Client: The target is a DUF2294 domain-containing protein from the Terrabacteria group: MSKISIATEQLEKILSPKIKSIYKKQLEHQLSNISYRLFERTLVVILEGTVTPPEQLLKQSNCQQLAEQVRRAIDRIIQPQIKTTIEEAMNVKVIDFLSDTTIDTNRTAAIAIFEFHPKTDSDEK

The starting minibinder is: NEFLEDLAKNFIGYLENGENPKDAVAKLKKIVKDHDADEEDAKAIISFAKFFKGNADKEIEEDFEEYLKKQ

Predicted structure:
Amino acid sequence: MSKISIATEQLEKILSPKIKSIYKKQLEHQLSNISYRLFERTLVVILEGTVTPPEQLLKQSNCQQLAEQVRRAIDRIIQPQIKTTIEEAMNVKVIDFLSDTTIDTNRTAAIAIFEFHPKTDSDEK
Amino acid sequence: NEFLEDLAKNFIGYLENGENPKDAVAKLKKIVKDHDADEEDAKAIISFAKFFKGNADKEIEEDFEEYLKKQ
Repeated sequence: MSKISIATEQLEKILSPKIKSIYKKQLEHQLSNISYRLFERTLVVILEGTVTPPEQLLKQSNCQQLAEQVRRAIDRIIQPQIKTTIEEAMNVKVIDFLSDTTIDTNRTAAIAIFEFHPKTDSDEK
Repeated sequence: NEFLEDLAKNFIGYLENGENPKDAVAKLKKIVKDHDADEEDAKAIISFAKFFKGNADKEIEEDFEEYLKKQ
């Protein structure tokens, strides 16, 4: 599998400001870092620093199950907006969007699968 | 911990049920009163309150700081 077929730097320029804005507007929260890997029809996004202070408080207070409940609620609000942002900024249709957050490591992973296939010059007409 | 459970339930309800931010703030204030929250609990209260949209988080911080001074 090729590591990168399109410049990661371009993805960072078009996506990172918009994704950071989602977290700022919805949660008043600042991310540490966002990393991208695009191969074939798949975009992998790694977001660092997505766990919020109330989640960390709940974990520190031995309320892990409550922290997970809060995380599920946050992800239900945030993740659809990330999907829509990818679709709009990249002008693509996302047919599968999978995401999860590991509270212990303060990291969210998202995988977007695109509908389109590479086109050949002979097939474009 | 019933206090933290009530704070988390209020926040989850706000996020999942599309509750009005002012209603979520009112529930937060009731939870604080019902549990006789003290200075140690202030960090938890402020942490959960910051996610209510609009001017609610500023209003909560100001109101709660005043509340703690009166306790």

Consultant: Every structure and effect here is a model's prediction, untested by experiment.

Client: Take histidine in place of Ile12 and valine in place of Leu15, in the binder's first helix. Ile12 touches the target's Gln69, Val70 and Ala73, and Leu15 its Ala73, Ile74 and Ile77. Is predicted binding tighter, looser or the same?

Consultant: Far looser, with no reliable placement on the target. A polar ring and a shortened side chain probably cover this largely hydrophobic patch poorly, though their effects can't be separated. The starting design remains the template.

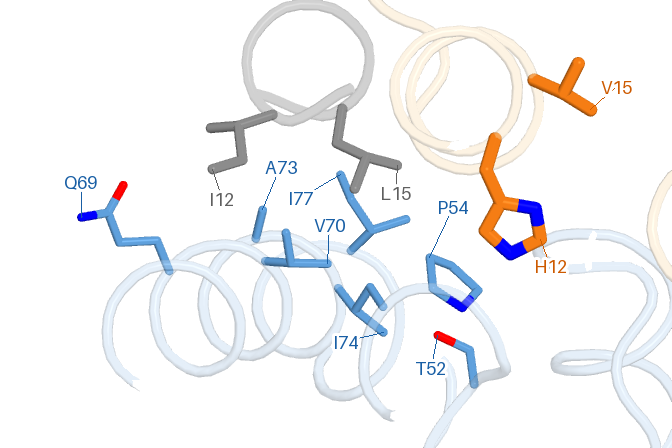
Histidine in place of Ile12 and valine in place of Leu15, overlaid on the earlier pose near Val70, Ala73 and Ile74, with old side chains gray, new ones orange and target residues blue. Throughout, dashed lines are the polar contacts of just the one model drawn; the text goes by what most predictions agree on, which may be fewer bonds.

Client: Consider isoleucine in place of Leu4 and glutamine in place of Glu5. The originals meet the target's Leu58 and Leu66, respectively. Does that raise, lower or preserve predicted binding?

Consultant: It lowers it sharply, leaving the docking uncertain. Altered branching or the lost charge could be responsible.

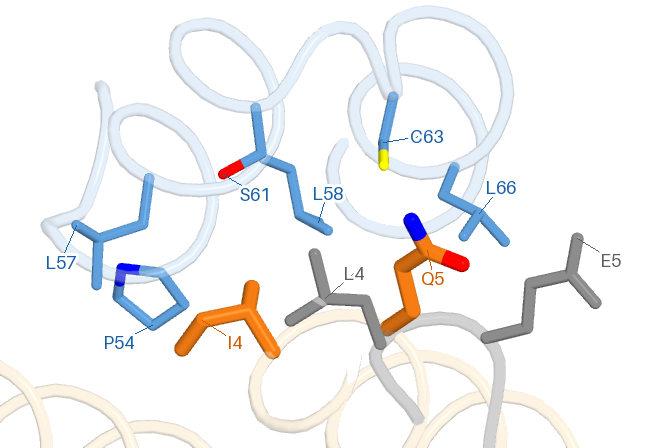
Isoleucine in place of Leu4 and glutamine in place of Glu5, near the target's Leu58 and Leu66.

Client: In what direction, if any, would glutamine in place of Leu4 alone move binding, given that leucine's contact with the target's Leu58?

Consultant: Steeply downward in the prediction, again without a dependable pose. A polar amide is probably a poor substitute where leucine meets leucine.

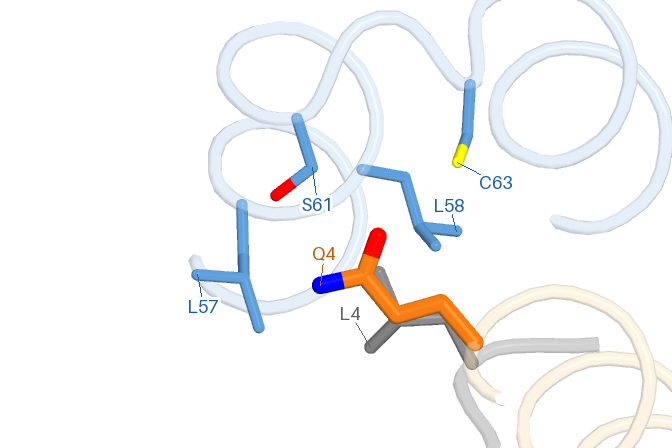
Glutamine in place of Leu4, overlaid on the earlier pose near the target's Leu57 and Leu58.

Client: Ser47, in the binder's third helix, rests against the target's Pro54. What is the net effect of alanine in place of Ser47?

Consultant: A net gain in predicted binding. Alanine touches the target's Pro53 as well as Pro54. Proline rings are nonpolar, so shedding the hydroxyl probably suits them, and alanine also favors a helix. This mutant becomes the template.

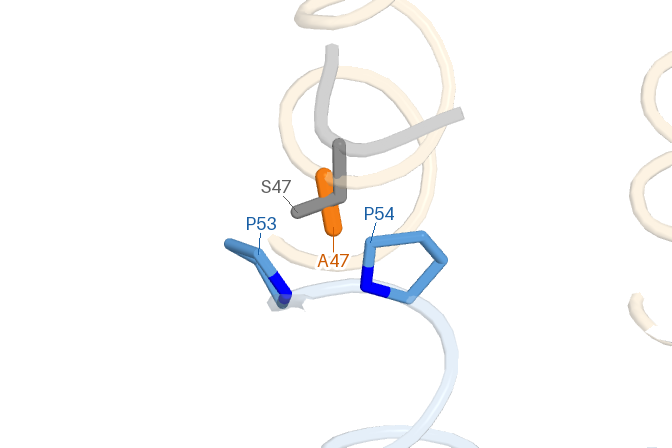
Alanine in place of Ser47, beside the target's Pro53 and Pro54.

Client: Give a verdict on alanine in place of Glu59, a fourth-helix residue with no lasting target contact: tighter, looser or the same?

Consultant: Much looser, the model predicts. Alanine makes no lasting contact either, yet the binder's Phe51 loses the target's Pro53 and Pro54. The contacts don't explain this remote effect.

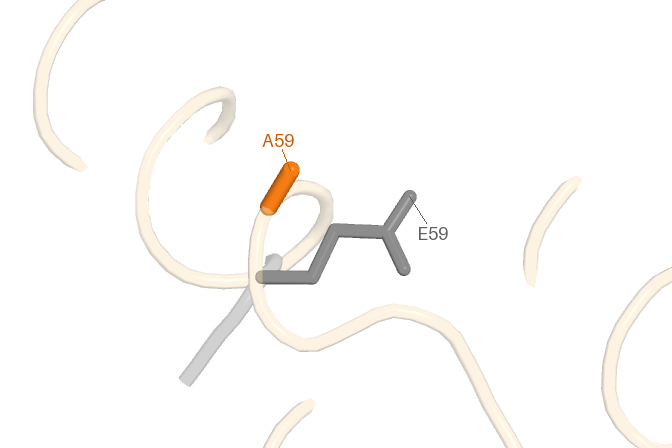
Alanine in place of Glu59, with the old binder overlaid on the new pose and no target residue near enough to draw.

Client: Consider tryptophan in place of Ala47, which sits against the target's Pro53 and Pro54. Is binding raised, lowered or preserved?

Consultant: Predicted binding is greatly lowered. Tryptophan keeps both prolines and adds the target's Thr52, but the binder's Ala44, Phe48 and Phe51 lose the target's Leu57, Leu58 and Thr52, respectively. The bulky ring seems to prop its neighbors away.

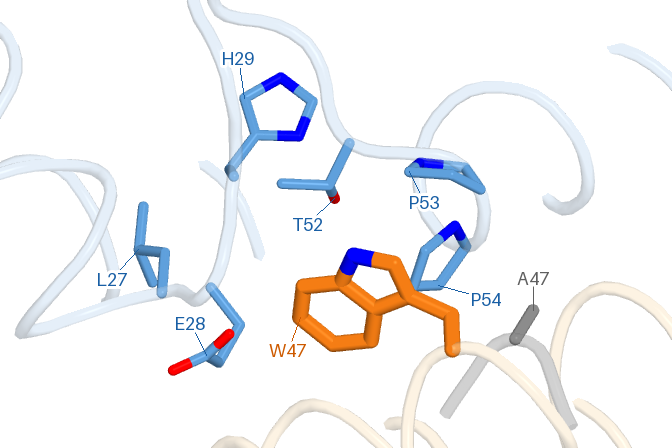
Tryptophan in place of Ala47, near the target's Thr52, Pro53 and Pro54.

Client: Which way does binding move with aspartate in place of Glu5 and glutamate in place of Ala44? Glu5 touches the target's Leu66, and Ala44 its Leu57.

Consultant: Far downward in the model, with no convincing docking. Aspartate has less reach, and glutamate brings charge beside a leucine; either might account for it.

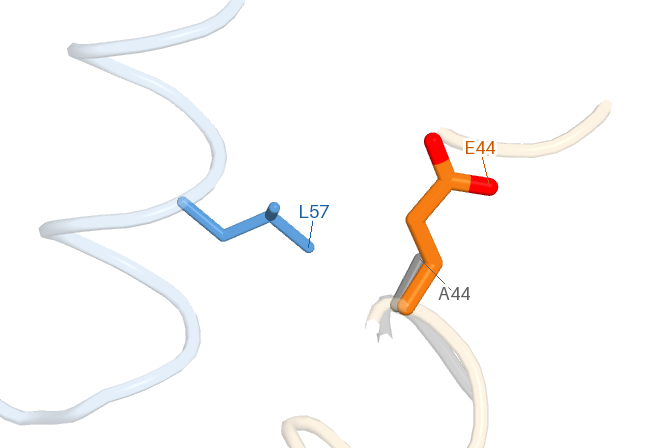
Glutamate in place of Ala44, beside the target's Leu57.

Client: The binder's Lys43 only grazes the target's Leu57. What is the net effect of arginine in place of Lys43?

Consultant: A large predicted loss in binding. Arginine keeps the charge but holds no consistent target contact. Losing so faint a touch hardly explains a drop this big.

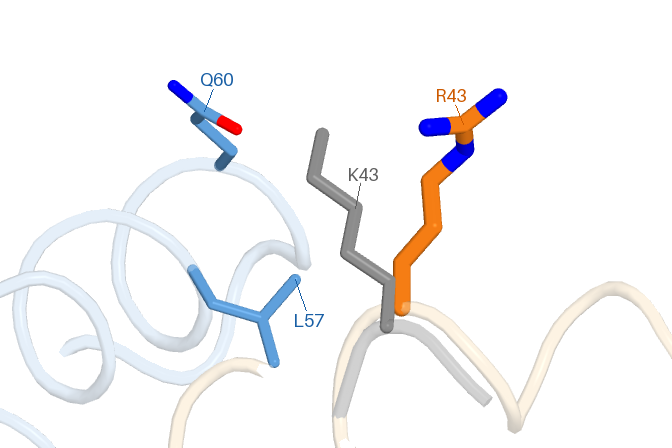
Arginine in place of Lys43, near the target's Leu57 and Gln60.

Client: Back at the target's Pro53 and Pro54, what is your verdict on aspartate in place of Ala47: tighter, looser or the same?

Consultant: Looser, as modelled. Aspartate retains Pro53 but loses Pro54, probably because a charged group sits poorly against those rings. Together with serine and tryptophan, this suggests the position needs something both small and nonpolar.

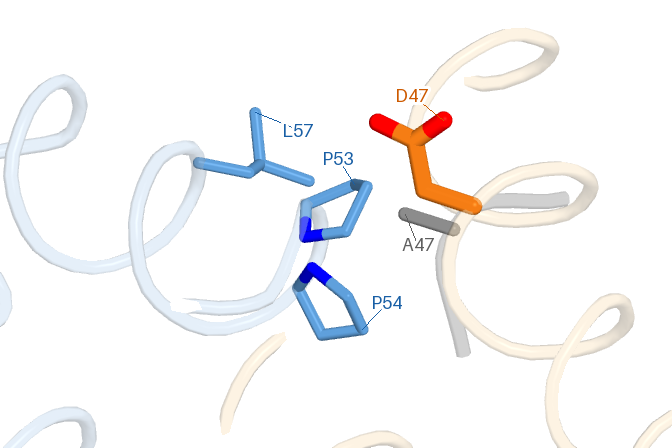
Aspartate in place of Ala47, near the target's Pro53, Pro54 and Leu57.

Client: Consider glycine in place of Ala8, which leans on the target's Leu66 from the first helix. Does it raise, lower or preserve binding?

Consultant: It lowers predicted binding substantially. Glycine merely brushes the target's Leu66 and Val70. The binder's Leu15 gains the target's Ile77, but Leu4 loses Leu58 and Ala44 loses Leu57. Removing the methyl probably leaves a gap and loosens the helix.

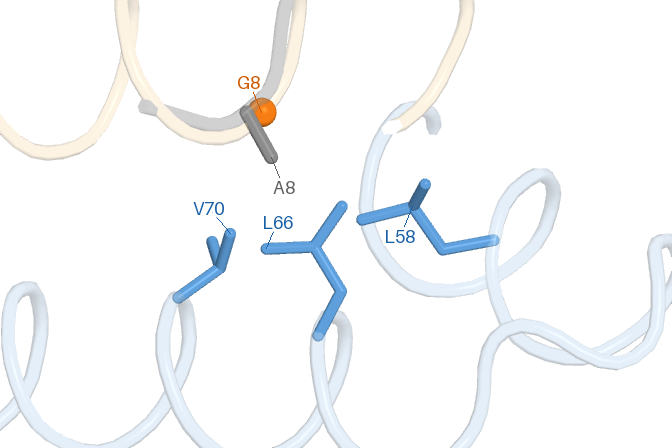
Glycine in place of Ala8, near the target's Leu58, Leu66 and Val70.

Client: Lys43 skims the target's Leu57, while Phe48 lies against its Pro54 and Leu58. In what direction would arginine in place of Lys43, with tyrosine in place of Phe48, move binding?

Consultant: The prediction goes well down. Arginine again finds no stable partner, and tyrosine keeps only Pro54. Its hydroxyl may be unwelcome near Leu58, but the arginine edit fares very poorly alone, so tyrosine's share is unclear.

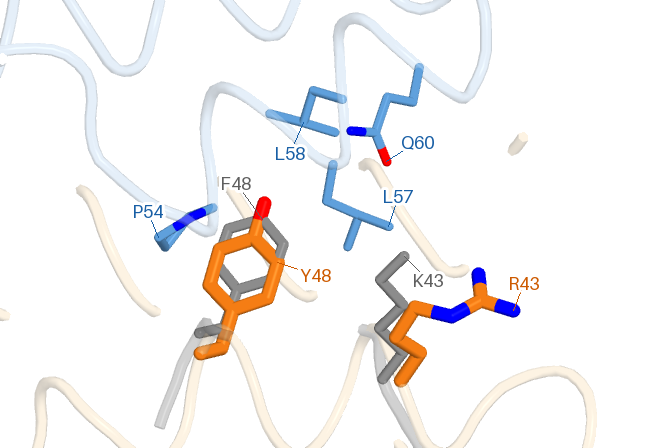
Tyrosine in place of Phe48 and arginine in place of Lys43, near the target's Pro54, Leu57 and Leu58.

Client: The binder's Glu16 touches the target's Ala73 and forms a salt bridge with its Arg76. What is the net effect of tyrosine in place of Glu16?

Consultant: A heavy loss in computed binding, and the placement becomes unreliable. Neutral tyrosine cannot form that salt bridge, which likely helps position the first helix.

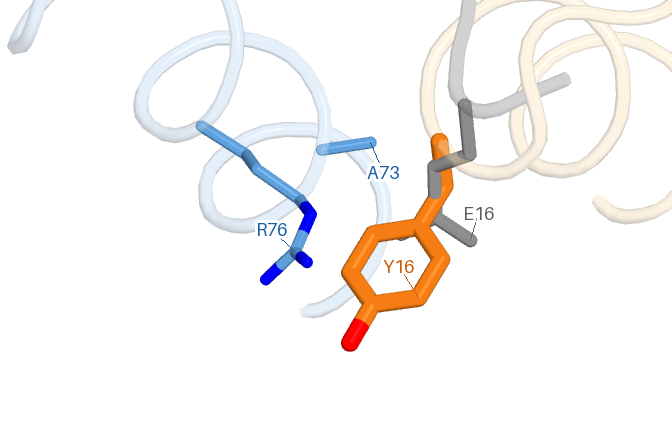
Tyrosine in place of Glu16, near the target's Ala73 and Arg76.

Client: Give a verdict on tryptophan in place of Ala44, the residue against the target's Leu57: tighter, looser or the same?

Consultant: Predicted to be far looser. Tryptophan reaches the target's Leu57, Leu58 and Ser61, while the binder's Phe48 loses Leu58 and Phe51 loses Pro53. A ring this large may win its contacts by displacing the rest of the helix.

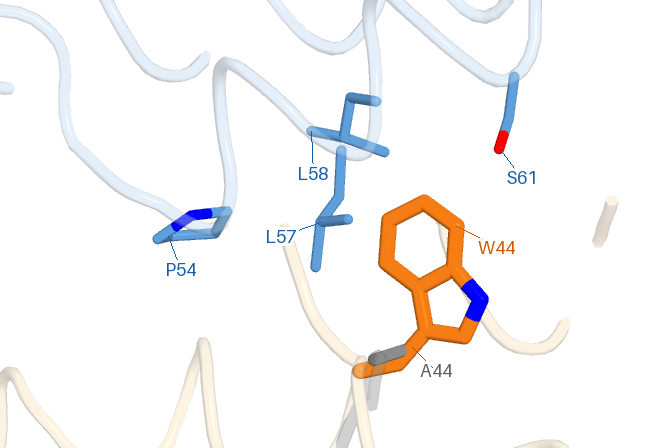
Tryptophan in place of Ala44, near the target's Leu57, Leu58 and Ser61.

Client: In the template, Leu15 touches the target's Ala73 and Ile74. Does glutamate in place of Leu15 raise, lower or preserve binding?

Consultant: It lowers modelled binding severely, and no trustworthy pose emerges. Burying a charge against those nonpolar residues is probably costly.

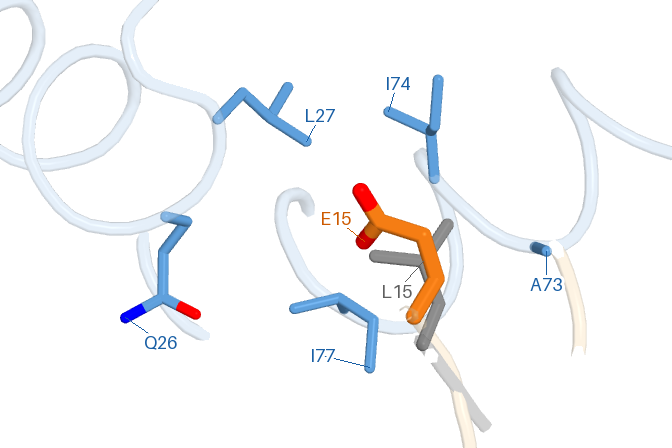
Glutamate in place of Leu15, overlaid on the earlier pose near the target's Ala73, Ile74 and Ile77.

Client: Where, if anywhere, does binding move with leucine in place of Phe48, whose ring spans the target's Pro54 and Leu58?

Consultant: Sharply downward by prediction, with the binder's position in doubt. Leucine is still hydrophobic, so the ring's size and flat shape probably matter, at the interface or within the binder's own fold.

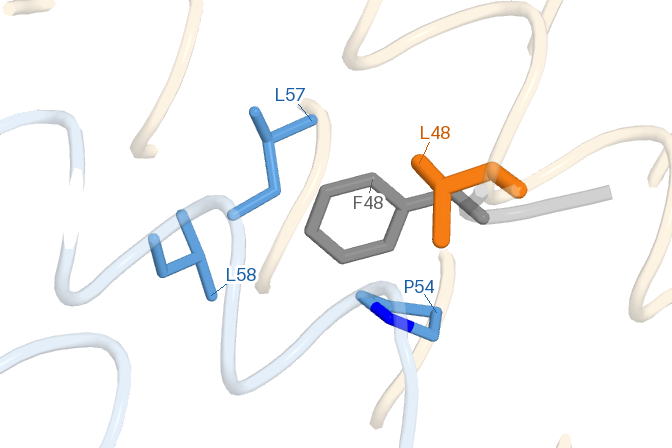
Leucine in place of Phe48, near the target's Pro54, Leu57 and Leu58.

Client: What is the net effect of isoleucine in place of Ala44 and methionine in place of Phe51? Ala44 touches the target's Leu57, and Phe51 its Leu27, Thr52, Pro53 and Pro54.

Consultant: A large net gain in predicted binding. Isoleucine keeps Leu57 and adds Pro54, while methionine retains Leu27, Thr52 and Pro54 but gives up Pro53. Isoleucine may fill space without tryptophan's bulk, and flexible methionine may settle more easily than a rigid ring. The credit belongs to the pair, and both edits enter the template.

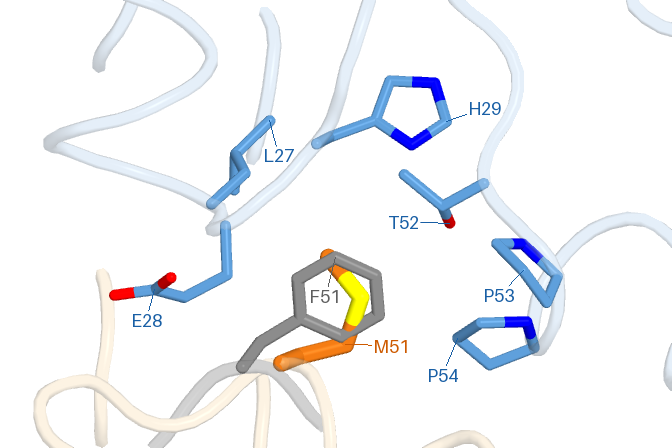
Methionine in place of Phe51, near the target's Leu27, Thr52 and Pro54.

Client: In the binder's loop, Phe52 just brushes the target's Glu28, and Lys53 rests on its Gln26. With leucine in place of Phe52 and arginine in place of Lys53, is binding tighter, looser or the same?

Consultant: The model has it much looser. Leucine makes no persistent contact, and arginine trades Gln26 for a hydrogen bond to the backbone of the target's Lys25. That bond apparently fails to compensate, though neither edit can be singled out.

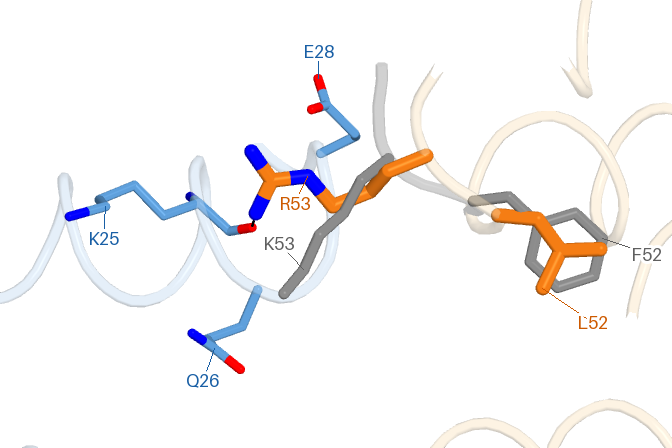
Leucine in place of Phe52 and arginine in place of Lys53, near the target's Lys25, Gln26 and Glu28.

Client: Consider asparagine in place of Leu15, against the target's Ala73 and Ile74. Is binding raised, lowered or preserved?

Consultant: Greatly lowered, in the prediction. Asparagine touches the target's Ala73 and Ile77 and hydrogen-bonds to Ala73's backbone, but leaves Ile74. The binder's Met51 picks up Ile74, while Ile44 loses Pro54. As with glutamate, a polar group seems unable to replace leucine's hydrophobic coverage.

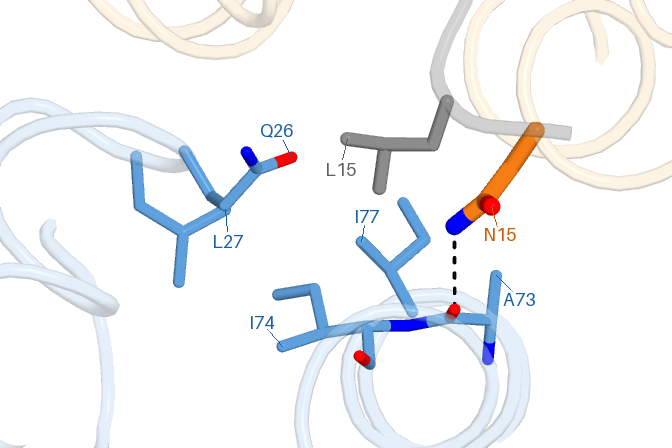
Asparagine in place of Leu15, near the target's Ala73, Ile74 and Ile77.

Client: Which design comes out best overall?

Consultant: The template with isoleucine in place of Ala44, alanine in place of Ser47 and methionine in place of Phe51. It is predicted to bind far better than the starting design, with a confidently modelled interface: NEFLEDLAKNFIGYLENGENPKDAVAKLKKIVKDHDADEEDAKIIIAFAKMFKGNADKEIEEDFEEYLKKQ

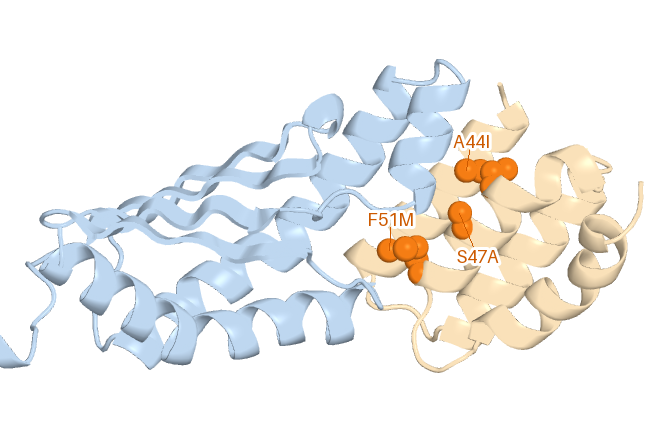
The final complex, with the target pale blue, the binder pale orange and side chains that differ from the start as orange spheres.

Client: So what does this target want from a binder?

Consultant: The predictions favor a mostly hydrophobic face built from two helices. On the binder's first helix, that means Leu4 against the target's Leu58, Ala8 against Leu66, and Phe11, Ile12 and Leu15 over the Val70, Ala73 and Ile74 patch, with acidic Glu16 paired to Arg76.

On the third helix, they favor small, nonpolar Ala47 at the target's Pro53 and Pro54, aromatic Phe48 at Pro54, and the combination of Ile44 at Pro54 and Leu57 with Met51 at Leu27, Thr52 and Pro54. They also favor keeping the binder's Lys43 and Glu59, for unclear reasons, and leaving its Phe52 and Lys53 loop intact.

They disfavor polar side chains at binder positions 4, 15 and 47, glycine at 8, and tryptophan at 44 or 47, where new contacts come at the neighbors' expense.